Q: What chemical problem does this site on the Nocardia SUKH-4 family immunity protein pose?

A: It mixes exposed aromatic rings with acidic and basic side chains, so a binder must cover greasy surfaces while accommodating both charges. All structures and binding outcomes here are computed, not measured.

Q: The target sequence is: MNRVPGWVGKFDPDEIREVWDGKIEPVDGGLVGPGVSADTRRFLTEVGLPTVEVYGISFVRDERLSRRLRHDDREYLVVAEEYDPKFVFAIDVRSDSVFKVYRPSSKYTQFCNSDIAAFTFFFGLLNRDVLGSDGEIIGDAIPTVRTALRERDPAALDTDTQWDALLDDLDTQYRY

The starting antibody Fv is: VH: EVKLHQSGAELVNPGASVKISCKAPGYIFTNTPMEWVKQRPGHGLEWIGEILIKGGDTNYNEKFKDKATFTADTSSNTAYMQLSSLTSDDSAVYYCAKPNFLYWGQGTTVTVSS VL: DIELTQSPSSMYASLGERVTITCKASQDVKKYLNWFQQKPGKSPKTLIYHADKLKDGVPSRFSGSGSGQDYSLIISSLEFEDMGIYYCLQLSEYTTTFGGGTKLELK

How are residues labelled?

A: H: and L: mark the binder's heavy and light chains, each numbered sequentially. Unprefixed residues are the target's. The parent is the best design so far.

Q: If we make H:E50D+L:K53Y, do we lose affinity?

A: Yes, predicted affinity falls sharply. In the parent, H:E50 forms a salt bridge with K86 and a hydrogen bond to Y102, while L:K53 rests on Y83. A shorter aspartate might not reach its partners, but the mutant has no reliable pose, and neither substitution is isolated.

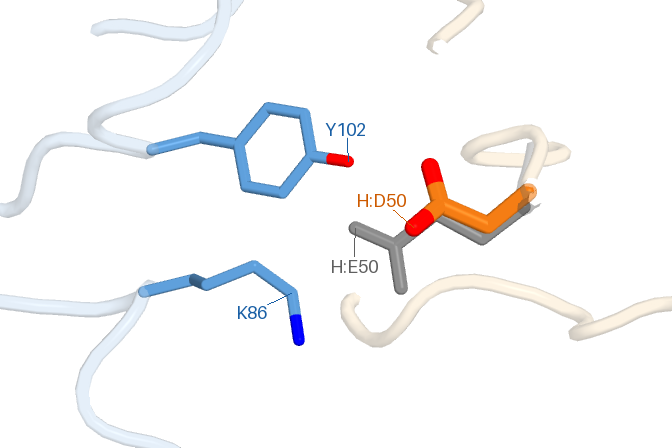
H:E50D near K86 and Y102, overlaid on the parent's pose, with the old side chain gray, the new one orange and target residues blue. Throughout, dashed lines are the polar contacts of just the one model drawn; the text follows the consensus of the predictions, so the two can differ.

Q: What's the binding outcome of H:T30S+H:N100M?

A: A predicted improvement, making this the parent. H:S30 hydrogen-bonds to D169, where threonine had no stable contact. In CDR-H3, H:M100 keeps asparagine's contact with D84 and adds Y83, whose ring suits a flexible, nonpolar neighbour. Either substitution could be responsible.

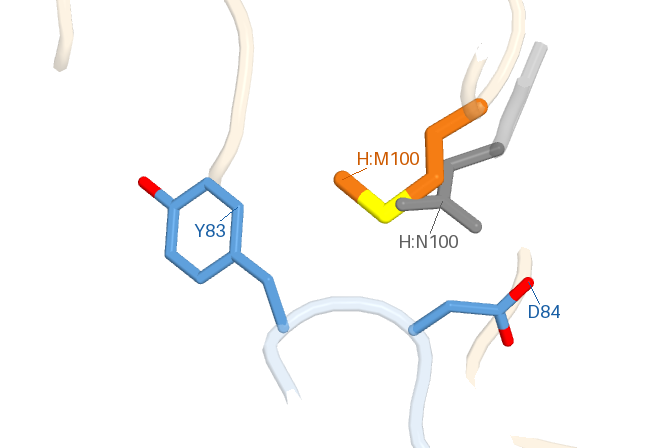
H:N100M beside Y83 and D84.

Q: Is binding lost with L:Y32D+L:E93D?

A: No, it's preserved in the model, and the parent stays. L:D32 lies against P85 as tyrosine did, and shortening L:E93 removes only a glancing touch on K86.

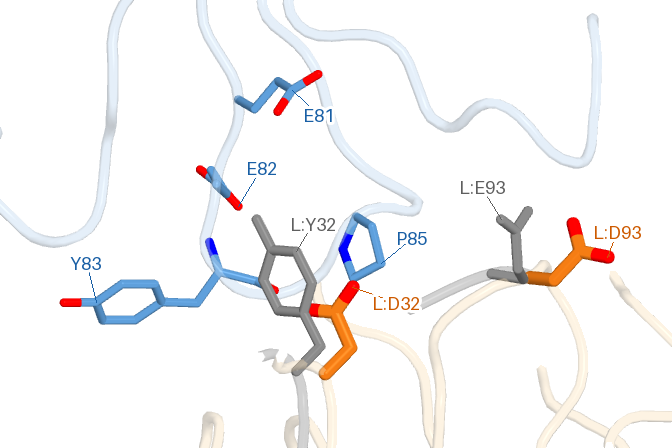
L:Y32D+L:E93D with E81, Y83 and P85.

Q: Is H:N59S enhancing, neutral or detrimental?

A: Detrimental, by prediction, so it is dropped. Serine still touches P104, but nearby H:D57 loses its hydrogen bond to S105. Asparagine may help position this stretch of CDR-H2.

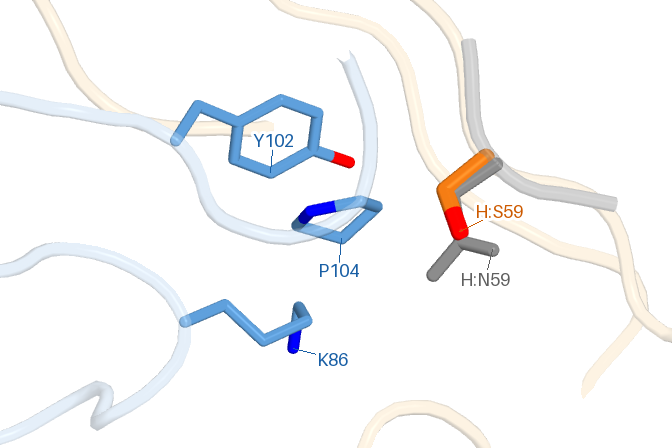
H:N59S near Y102 and P104.

Q: Should H:N31I+L:Y32M be considered a downgrade?

A: No, a predicted upgrade, and it becomes the parent. H:I31, like asparagine, only grazes the surface around Y108. L:M32 adds Y83 to tyrosine's contact with P85, a good nonpolar match. Elsewhere, H:W47 meets K86 and L:E93 meets R103, though it nears the like-charged E81, and H:S30 loses its bond to D169. The credit cannot be divided.

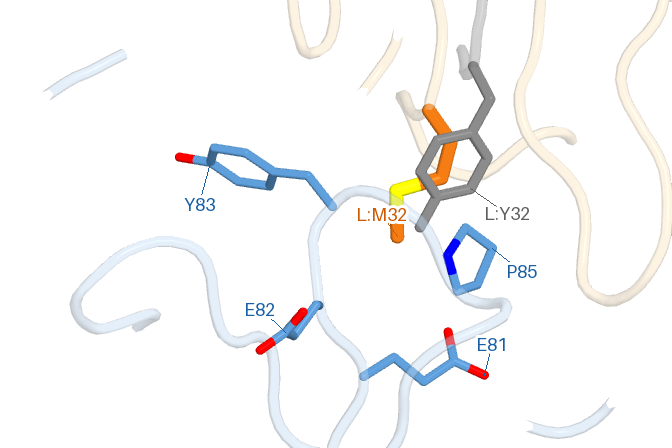
L:Y32M beside Y83 and P85.

Q: How would you rate L:M32H?

A: Beneficial, most likely, in the model, and it is carried forward. Histidine keeps methionine's packing on Y83 and P85 and adds a hydrogen bond to the Y83 backbone. That combination of ring and polar nitrogen plausibly explains the gain.

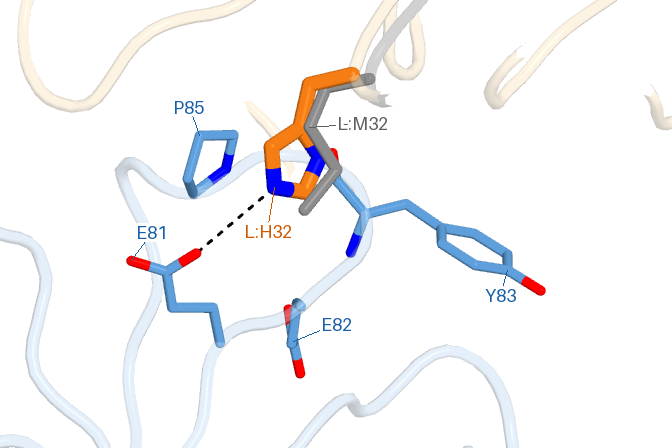
L:M32H beside Y83 and P85.

Q: Does H:I31M cost affinity?

A: No, predicted affinity is kept, and the parent stands. Isoleucine skims F87 and K100, whereas methionine settles against Y108, with no evident benefit.

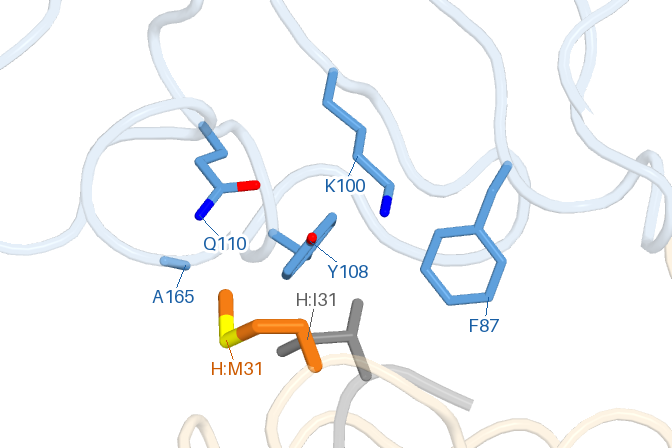
H:I31M among F87, K100 and Y108.

Q: What's the outcome of H:L52F?

A: A large predicted reduction, so leucine stays. It nestles among the rings of F87, Y102 and Y108, while the mutant yields no trustworthy pose. A rigid phenyl ring is probably too bulky here.

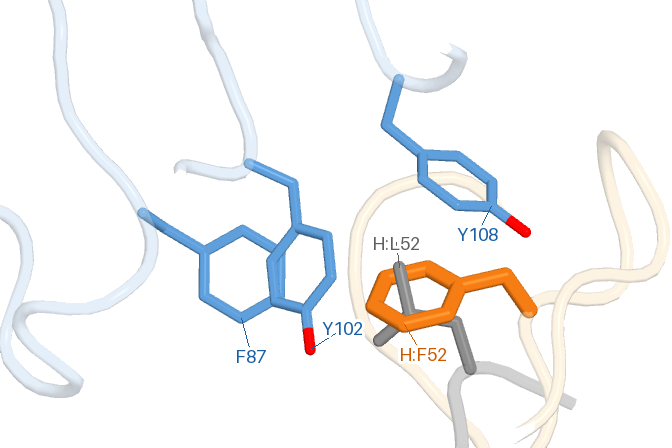
H:L52F among F87, Y102 and Y108.

Q: Is binding lost with L:H32Y+L:Y94D?

A: Yes, modelled binding declines steeply, and both are discarded. L:Y32 hydrogen-bonds to E81 and keeps P85, but gives up histidine's hold on Y83. L:D94 keeps P104 but loses tyrosine's packing on R103, and L:E93 loses its salt bridge to that arginine. Either side could account for the drop.

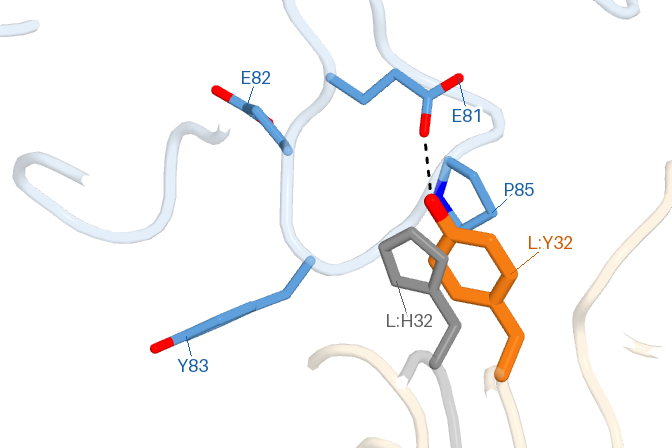
L:H32Y near E81, Y83 and P85.

Q: How would you classify L:H50F?

A: Neutral, by prediction, leaving the parent unchanged. Both rings lie against Y83, suggesting that histidine's nitrogens matter little at this position.

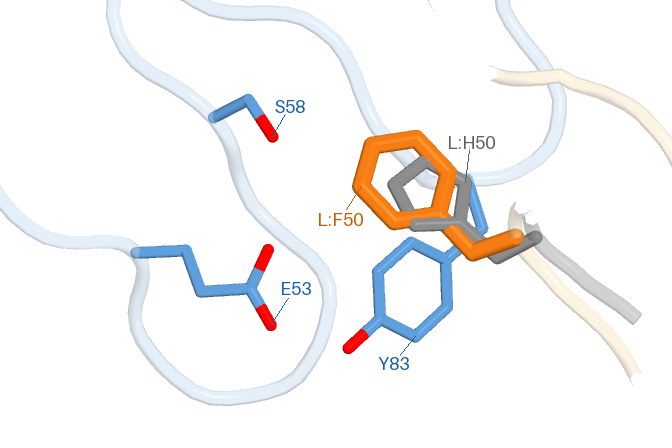
L:H50F near E53 and Y83.

Q: Is H:L52M a downgrade?

A: No, essentially a lateral move in the model, and it is not adopted. Methionine keeps F87 and Y108 but lets go of Y102. Its flexibility may let it fit where phenylalanine apparently cannot.

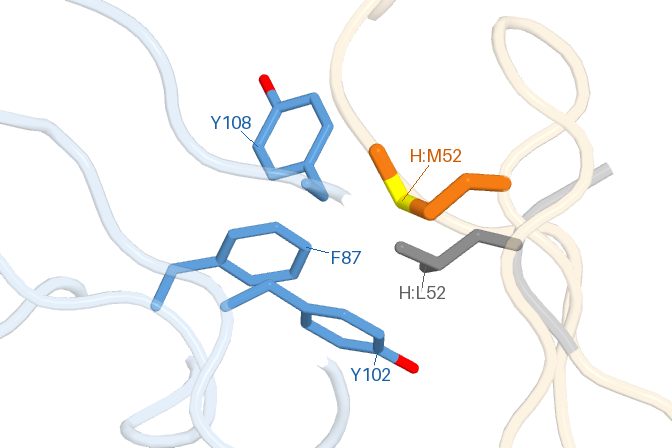
H:L52M among F87, Y102 and Y108.

Q: How would you rate H:I31V+H:D57F?

A: Most likely neutral for predicted binding, so the parent remains. H:V31 touches Y108. H:F57 stays against K107 and Y108 but gives up aspartate's contact with Y102 and its hydrogen bonds to S105 and the Y108 backbone. Nonpolar packing from either substitution may compensate.

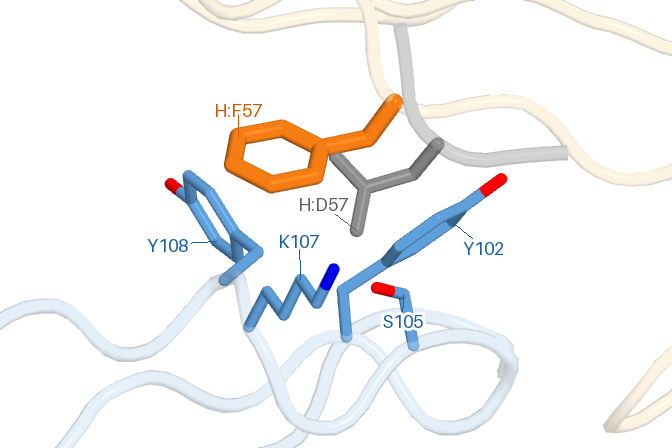
H:D57F near S105, K107 and Y108.

Q: If we make H:L52V+H:N59V, do we lose affinity?

A: Yes, predicted affinity falls, and neither is retained. The shorter H:V52 no longer reaches Y108, although H:V59 adds Y102 to its P104 contact. L:H32 also loses packing on Y83, and L:T95 and L:T96 lose hydrogen bonds to K86, hinting at a wider shift that either valine could cause.

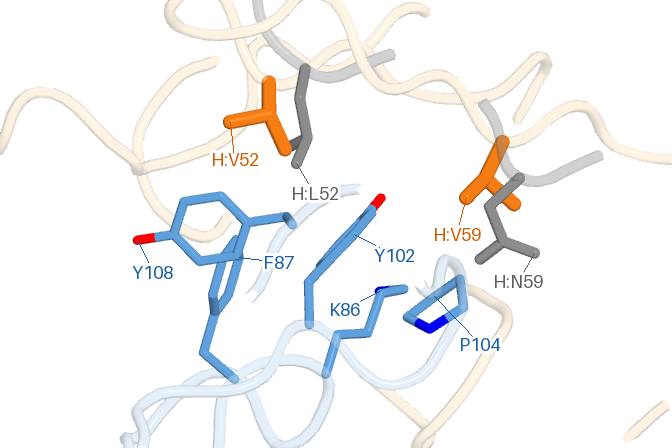
H:L52V+H:N59V with F87, Y102, P104 and Y108.

Q: What's the binding outcome of H:D57K?

A: A severe predicted reduction, so aspartate stays. Lysine touches K107 and Y108 but loses both hydrogen bonds. Phenylalanine loses them too and is tolerated alongside H:I31V, so the likelier culprit is positive charge beside K107.

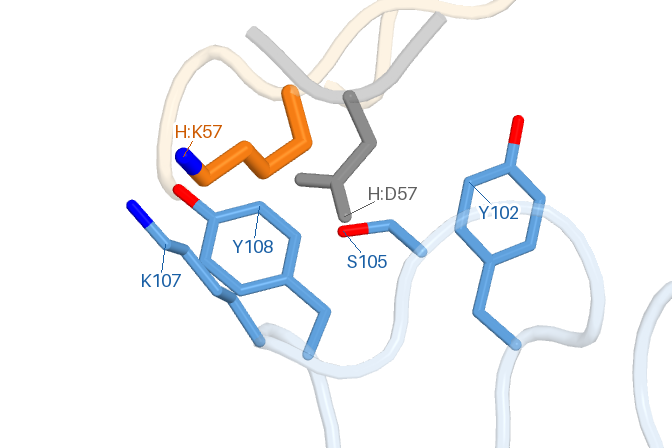
H:D57K near S105, K107 and Y108.

Q: Is binding lost with H:F29R?

A: No, the model shows a gain, and this becomes the parent. Phenylalanine has no lasting target contact. Arginine forms salt bridges with D160, D164 and D168, packs against A165, and hydrogen-bonds to the D164 backbone. Its own backbone bonds to D169, as does H:S30 once again. A long, positive side chain appears well matched to this largely helical acidic patch.

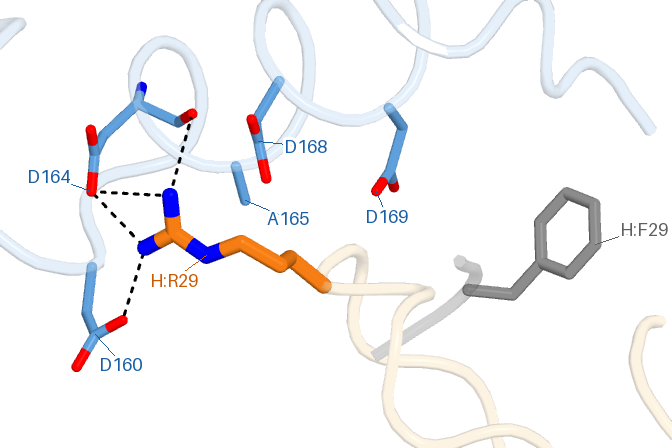
H:F29R with D160, D164, D168 and D169, the earlier binder overlaid on the mutant's pose.

Q: How would you classify H:G55V+L:Y94W?

A: Neutral, by prediction, and it is not carried forward. H:V55 reaches Y108, which glycine did not, and L:W94 covers R103 and P104 as tyrosine did. H:K54 loses its salt bridge to D160, perhaps cancelling any benefit.

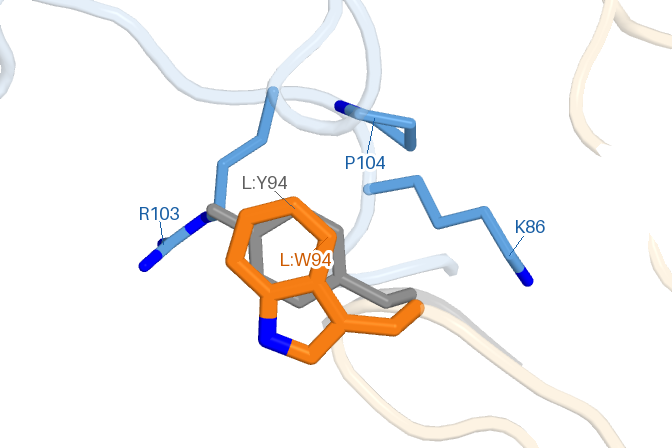
L:Y94W beside R103 and P104.

Q: Which design is best overall?

A: The one combining H:F29R+H:T30S+H:N31I+H:N100M+L:Y32H, predicted to bind far better than the start, with a confidently modelled interface.

Its sequence is: VH: EVKLHQSGAELVNPGASVKISCKAPGYIRSITPMEWVKQRPGHGLEWIGEILIKGGDTNYNEKFKDKATFTADTSSNTAYMQLSSLTSDDSAVYYCAKPMFLYWGQGTTVTVSS VL: DIELTQSPSSMYASLGERVTITCKASQDVKKHLNWFQQKPGKSPKTLIYHADKLKDGVPSRFSGSGSGQDYSLIISSLEFEDMGIYYCLQLSEYTTTFGGGTKLELK

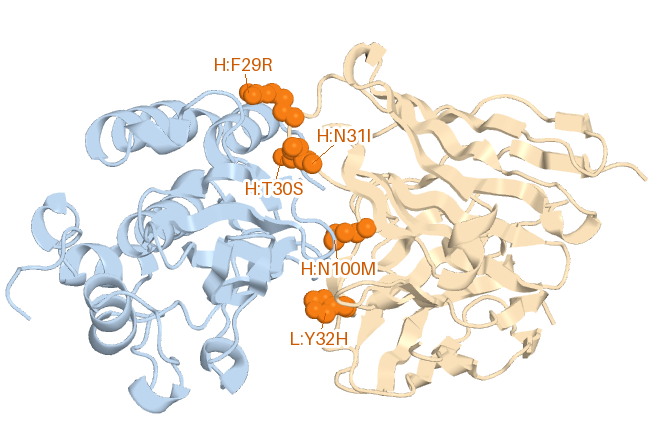
The final complex, with the target pale blue, the binder pale orange and side chains that differ from the start as orange spheres.

Q: What does this target want from a binder?

A: The predictions favor arginine at H:29 facing the aspartate cluster, with H:S30 bonding to D169. Around Y83, they favor histidine at L:32 for packing and a backbone hydrogen bond, supported by a ring at L:50 and possibly methionine at H:100. The F87, Y102 and Y108 cluster suits leucine or methionine at H:52, while H:31 accepts several aliphatic side chains.

They also favor keeping H:N59 against P104 and H:D57 bonded to S105, though phenylalanine there appears tolerable. H:E50 near K86 and an aromatic L:94 over R103 look worth preserving, on the weaker evidence of paired substitutions. The clearest things to avoid are phenylalanine at H:52, serine at H:59 and lysine at H:57, next to the target's own K107.